Scientist: What surface does this small helical binder cover?

Colleague: A largely nonpolar stretch of helix and strands, edged by polar side chains, on a papain-family peptidase C1A domain from rosids. All structures and outcomes here are computed, not measured.

Scientist: The target sequence is SNTQSSDYLAATISGYETIPSNDEEALLKAVSQQPVSTVIDGSGYVFKYYSGGVFDGECGTEMSHAVAIVGYGINEEGTKYWLVKNSWGESWGENGYMRIKRDVDAPEGMCGLARLAFYPLA

The starting binder is MVVYGERKIKRQLKGLREMRATIRGMIKEIDDSDDPDDPDSSEEKSILEEMLEVLDDMEEDLEKQLKAAEQ

The two are predicted to dock like this:
């Protein structure tokens, strides 16, 4: 059922374009053109208590929490990141935003953010 | 944060509205189903409701950008 639910969401949402799964390069190209919706593993305590910096803590790849990727960059130490908008209010993270490590070894991306990403059709 | 041009923002806002309508339709299908309180249906609905919150936040950010671009 969970497998069917994930497939149902991916197959039946109209008005959007999906980004090739597990491909942070394709994701970067999409984010450079528009905000991108994605589903991440937001279930871990390290994620829930994130307060700042570029997140590279423990998280899985369970698709359990929807967020928006609204940008990307490189910090002063050369660490690449995605800029993520969360829906947990301005007191979480960096004024409601999160910088999460980009171009990691795992193809799913940090917290699985590259597994199921999509954006509204132009 | 990536800043978009005015025409692109308007197209993105239209797309967001269509995506929101589709997601609301999916939630309504769950609500109208034979067993809307089934654990799998409840989990799907929760994820869909989170997507609506994300789309609302994205729309707000794009509208602010649009107003700034119009001066």
């Amino acid at each position: 059922s969970n497998t069917q639910s994930s497939d149902y969401l991916a197959a039946t949402i109209s008005g959007y374009e999906t980004i090739p799964s597990n491909d942070e390069e394709a994701l970067l190209k999409a984010v450079s053109q528009q905000p991108v919706s994605t589903v991440i593993d937001g279930s871990g305590y390290v994620f829930k208590y994130y307060s700042g910096g570029v997140f590279d803590g423990e998280c899985g790849t369970e698709m359990s929490h929807a967020v928006a990727i609204v940008g990307y960059g490189i910090n002063e130490e050369g660490t690449k990141y995605w800029l993520v908008k969360n829906s947990w209010g301005e007191s979480w993270g960096e004024n409601g935003y999160m910088r999460i490590k980009r171009d990691v070894d795992a193809p799913e991306g940090m917290c699985g953010l590259a597994r199921l990403a999509f954006y509204p059709l132009a | 944060m990536v800043v978009y041009g005015e025409r692109k923002i308007k197209r993105q806002l239209k797309g967001l509205r269509e995506m929101r309508a589709t997601i609301r339709g999916m939630i309504k299908e769950i609500d109208d189903s034979d067993d809307p309180d089934d654990p799998d249906s409840s989990e799907e609905k929760s994820i869909l409701e989170e997507m609506l919150e994300v789309l609302d936040d994205m729309e707000e950010d794009l509208e602010k950008q649009l107003k700034a671009a119009e001066q």

Is complex formation favoured or disfavoured by the binder mutations M26->V/E44->R?

Colleague: Neither, by prediction, so the start remains our reference, the best design so far. The shorter V26 trades the target's L9 and I13 for T12, while R44 finds target Y8.

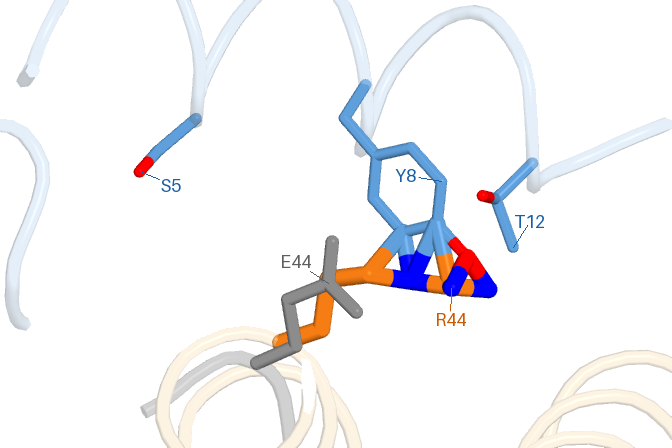
E44->R near target S5, Y8 and T12, with the old side chain gray, the new orange and the target blue. These views use one predicted model apiece and draw its polar contacts as dashes; only those that persist from model to model count as bonds in the text.

Scientist: Tell me whether V2->A/E29->I affects binding.

Colleague: It doesn't appear to, though this mutant's pose is too uncertain to interpret. Beforehand, V2 only grazes target V70, G71 and Y72, and E29 has no lasting contact.

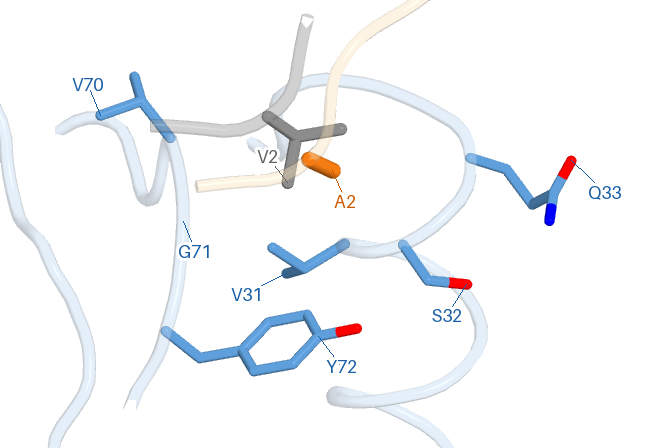
V2->A, overlaid on the earlier pose, near target V70, G71 and Y72.

Scientist: Is E44->V/D61->V beneficial, detrimental or neutral?

Colleague: Beneficial, the predictions say, and it becomes the reference. In the second helix, V44 rests against target S5, Y8 and L9, where glutamate had no stable contact. V61 exchanges a hydrogen bond to target Y97 for packing against K85. Extra nonpolar contact may help, but neither mutation can take sole credit.

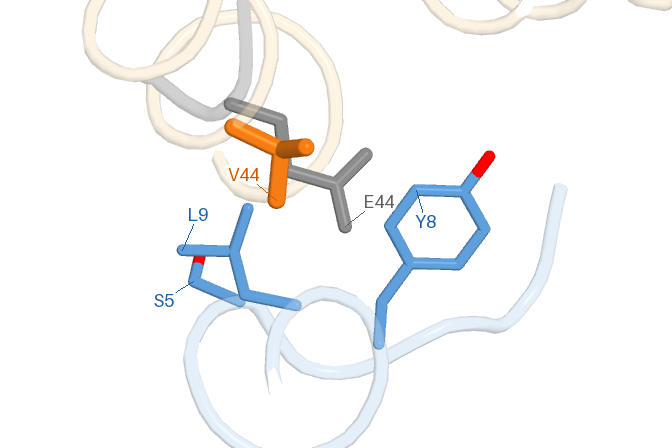
E44->V beside target S5, Y8 and L9.

Scientist: Does E43->S/V54->S bring stronger binding than the reference?

Colleague: Yes, stronger binding is predicted, and both stay. S43 gives up a hydrogen bond to target S5. S54 loses target A68 but keeps A66 and V67, and now hydrogen-bonds to S37. Giving that target hydroxyl a partner plausibly offsets the lost packing.

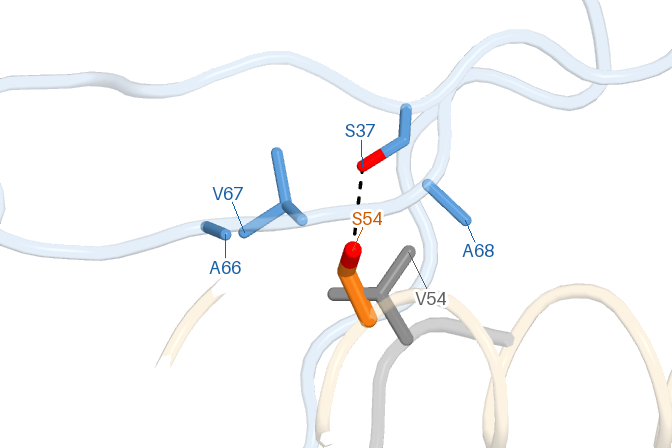
V54->S among target S37, A66, V67 and A68.

Scientist: Is R11->L/E53->D a weaker or stronger partner?

Colleague: Apparently neither, in the model. L11 only brushes target A122, where arginine packed, and either acid at 53 merely skims target S87.

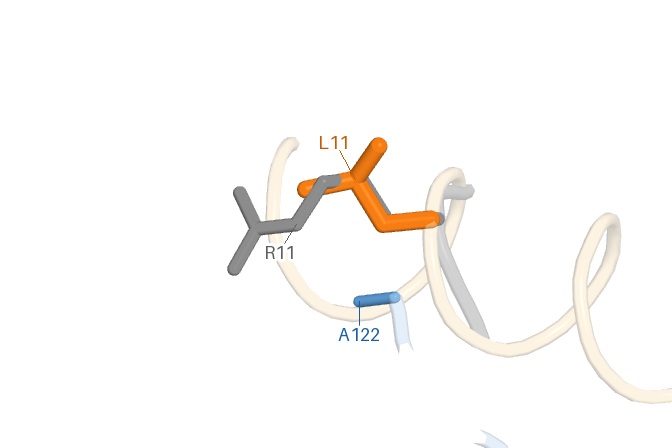
R11->L near target A122.

Scientist: If we swap in Y4->W, does the binder hold on differently?

Colleague: Yes, it is predicted to hold better, so we keep it. In the binder's opening loop, tryptophan preserves tyrosine's hydrogen bond to the target's V31 backbone and its packing on Q33, Q34 and P35. The larger ring also reaches V70, which probably explains the gain.

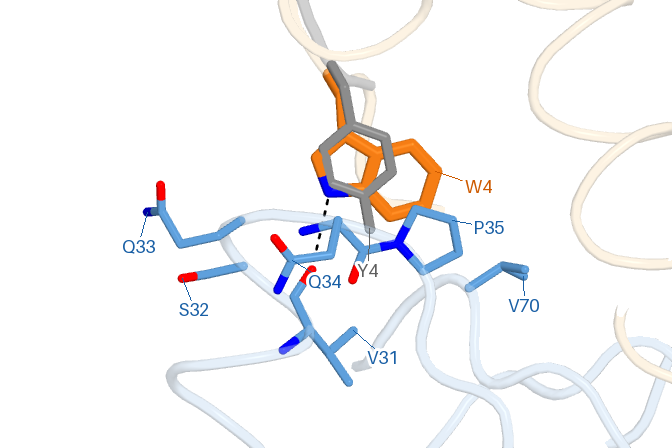
Y4->W against target V31, Q33, Q34, P35 and V70.

Scientist: Does M19->I/D57->H favour or disfavour the complex?

Colleague: It is heavily disfavoured in the prediction, and we drop it. In the first helix, I19 keeps methionine's packing and adds target I13, but loses a backbone hydrogen bond to Y16. H57 still lies against target K85 but forfeits the salt bridge. Either a branched residue at 19 or a bulky ring at 57 might fit poorly.

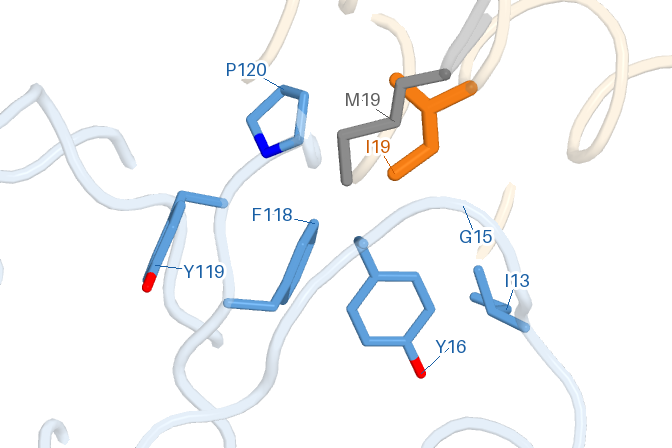
M19->I near target I13, Y16, F118 and P120.

Scientist: Does V44->I/E53->R affect binding?

Colleague: Not according to the model. I44 adds target L9 to valine's current contacts, and R53 settles against target S87, without evident benefit.

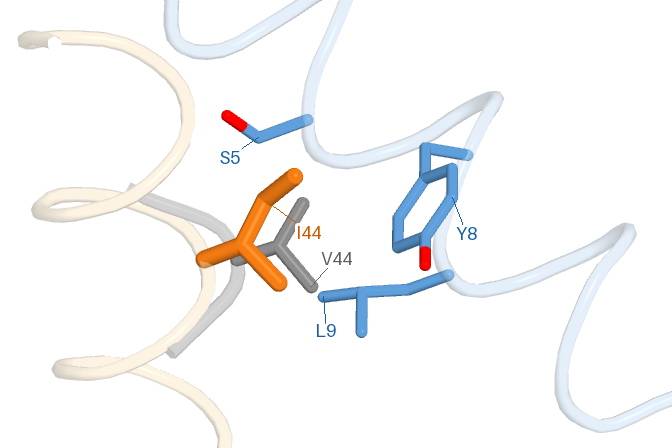
V44->I beside target S5, Y8 and L9.

Scientist: Which label fits T22->E: beneficial, detrimental or neutral?

Colleague: Neutral, as computed, so T22 stays. Glutamate still leans on target Y16 but loses threonine's hydrogen bond to it, suggesting that bond is dispensable.

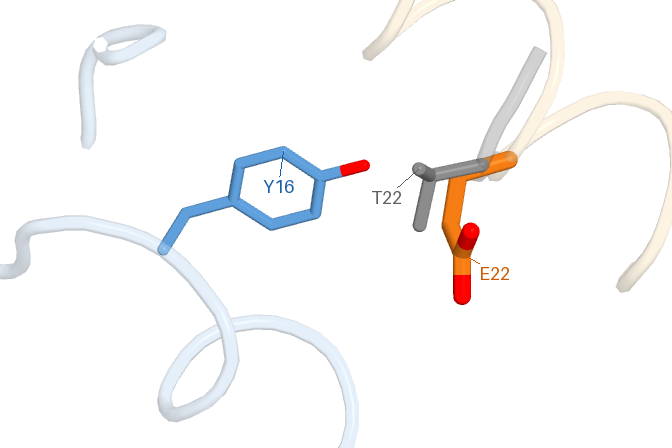
T22->E beside target Y16.

Scientist: Does W4->I/E50->L bind more strongly than the reference?

Colleague: No, predicted binding weakens, and we discard it. I4 retains only target Q34, losing the ring's broad packing and hydrogen bond. L50 touches target S64 and H65 but cannot reproduce glutamate's hydrogen bonds to H65 and the A66 backbone. The salt bridge from binder D57 also disappears, so the cause could be shared.

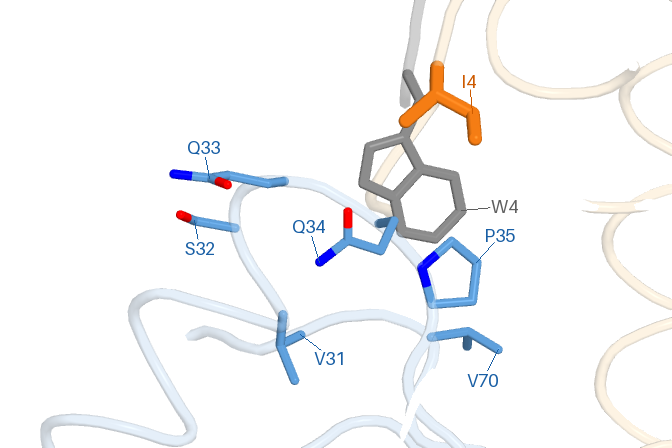
W4->I near target V31, Q33, Q34, P35 and V70.

Scientist: Is M19->L/T22->E a weaker or stronger partner?

Colleague: Stronger, the model suggests, making it the new reference. L19 keeps packing on target Y16 and P120 and gains G15, while losing F118 and the backbone hydrogen bond. E22 now lies against target I13 and hydrogen-bonds to the S14 and G15 backbone. Since T22->E alone is neutral, leucine seems to matter, perhaps by letting glutamate reach that loop.

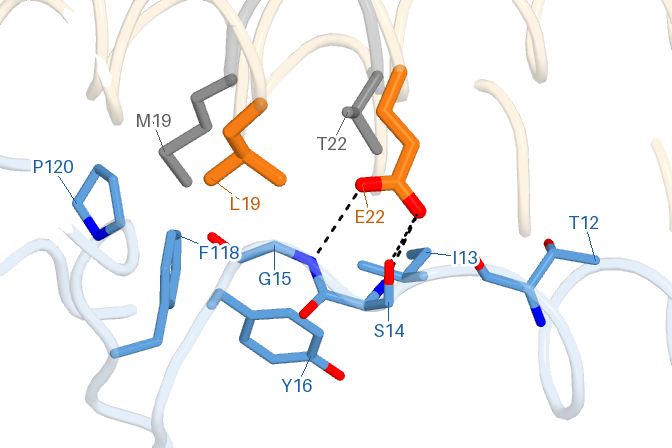
M19->L/T22->E along target I13, S14, G15, Y16 and P120.

Scientist: With M26->N/E53->L/L62->R swapped in, does the hold change?

Colleague: Yes, it is expected to loosen, so the reference stands. N26 hydrogen-bonds to target Y8 instead of packing on it, L53 loses a hydrogen bond to target S87, and R62 puts a charge beside target P35. Binder M1 also leaves target V70, L83 and Y97. No single cause stands out.

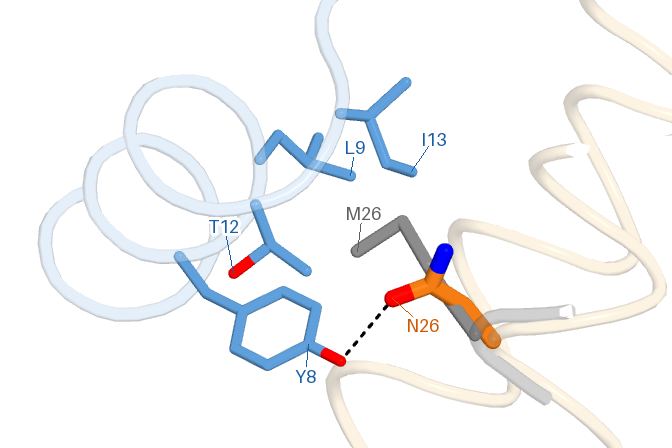
M26->N near target Y8 and I13.

Scientist: Is the complex favoured or disfavoured by Q12->T/I30->L/M51->I?

Colleague: Favoured, by prediction, and all three carry forward. T12 loses a hydrogen bond to the target's Q33 backbone, L30 just grazes target Y8, and I51 packs on target F118 as methionine did. These contacts hardly explain the gain, though binder I47 newly meets target V39 and S64.

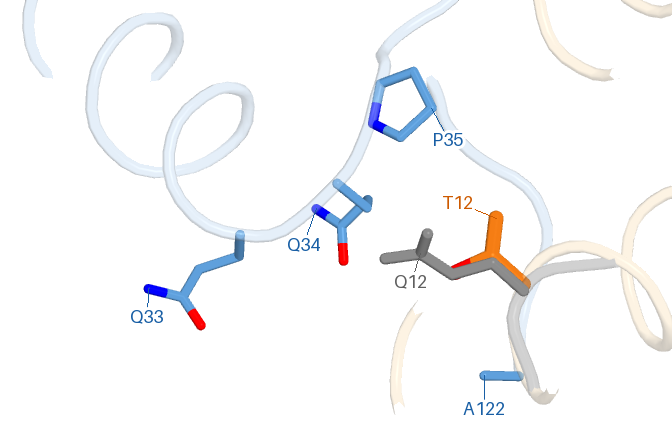
Q12->T near target Q33, Q34, P35 and A122.

Scientist: Tell me whether L16->I/I23->L/D57->S changes binding.

Colleague: It doesn't seem to, computationally. I16 keeps target P120, and L23 meets target I13 more fully. S57 loses the salt bridge to target K85 and a hydrogen bond to S87's backbone, so losing that bridge alone probably doesn't explain the earlier setback with histidine.

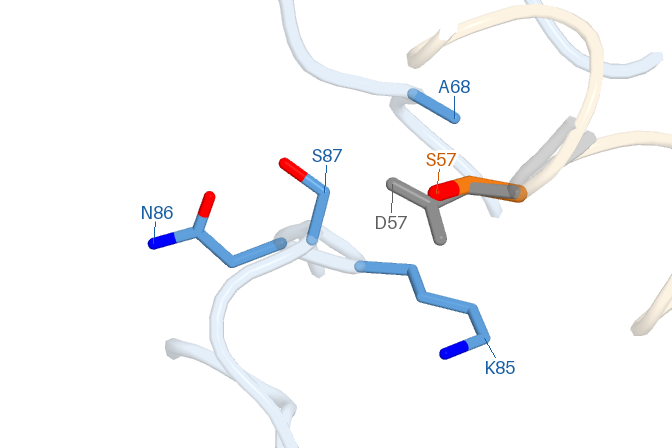
D57->S near target K85 and S87.

Scientist: How would you label L16->I/V44->R?

Colleague: Neutral, in the prediction. Position 16 still contacts target P120, and arginine packs on target Y8 like valine, presumably through its nonpolar stem.

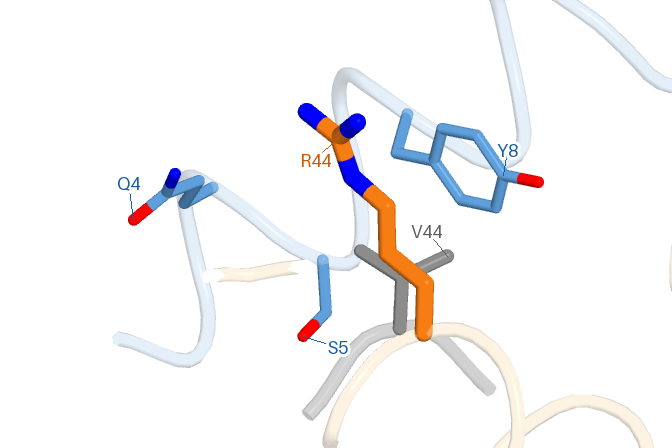
V44->R beside target Q4, S5 and Y8.

Scientist: Does M26->Q/L55->V/V61->I give stronger binding?

Colleague: No, predicted binding matches the reference. Q26 hydrogen-bonds to target Y8 while keeping T12 and I13, V55 loses a faint touch on target P120, and I61 adds target Y97.

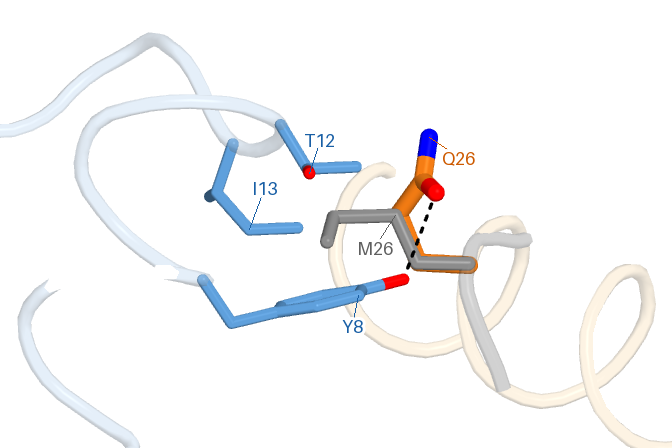
M26->Q near target Y8, T12 and I13.

Scientist: Which design is best overall?

Colleague: The one combining Y4->W/Q12->T/M19->L/T22->E/I30->L/E43->S/E44->V/M51->I/V54->S/D61->V. It is predicted to bind far better than the start, with a confidently modelled interface.

Its sequence is MVVWGERKIKRTLKGLRELRAEIRGMIKELDDSDDPDDPDSSSVKSILEEILESLDDMEEVLEKQLKAAEQ

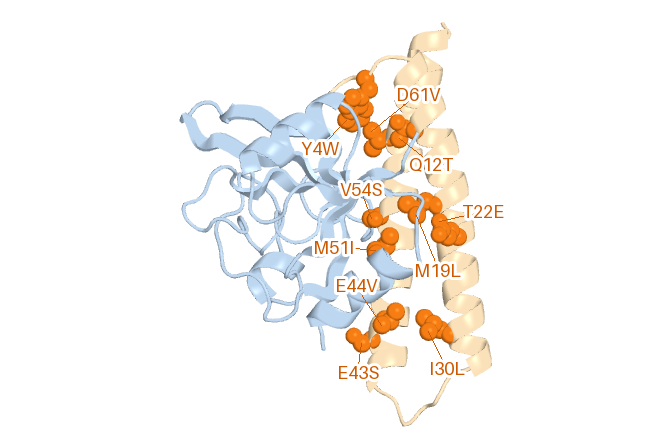
The final complex, with the target pale blue, the binder pale orange and changed side chains as orange spheres.

Scientist: So what does this target want from a binder?

Colleague: The predictions most clearly favour a large aromatic at binder position 4, spanning target Q33 to P35 and V70. They also favour leucine at 19, against target Y16 and P120, paired with glutamate at 22 for the neighbouring backbone. Nonpolar side chains at 47, 51, 58 and 61 cover target V39, F118, P35 and V70 respectively. Polar groups appear to belong where they have partners: E50 with target H65, and S54 with target S37.

Binder position 44 tolerates valine, isoleucine or arginine, and D57's salt bridge looks optional. Avoid pairing I19 with H57, stripping out both W4 and E50, or combining N26, L53 and R62, although the predictions don't isolate the culprit in any of those mutants.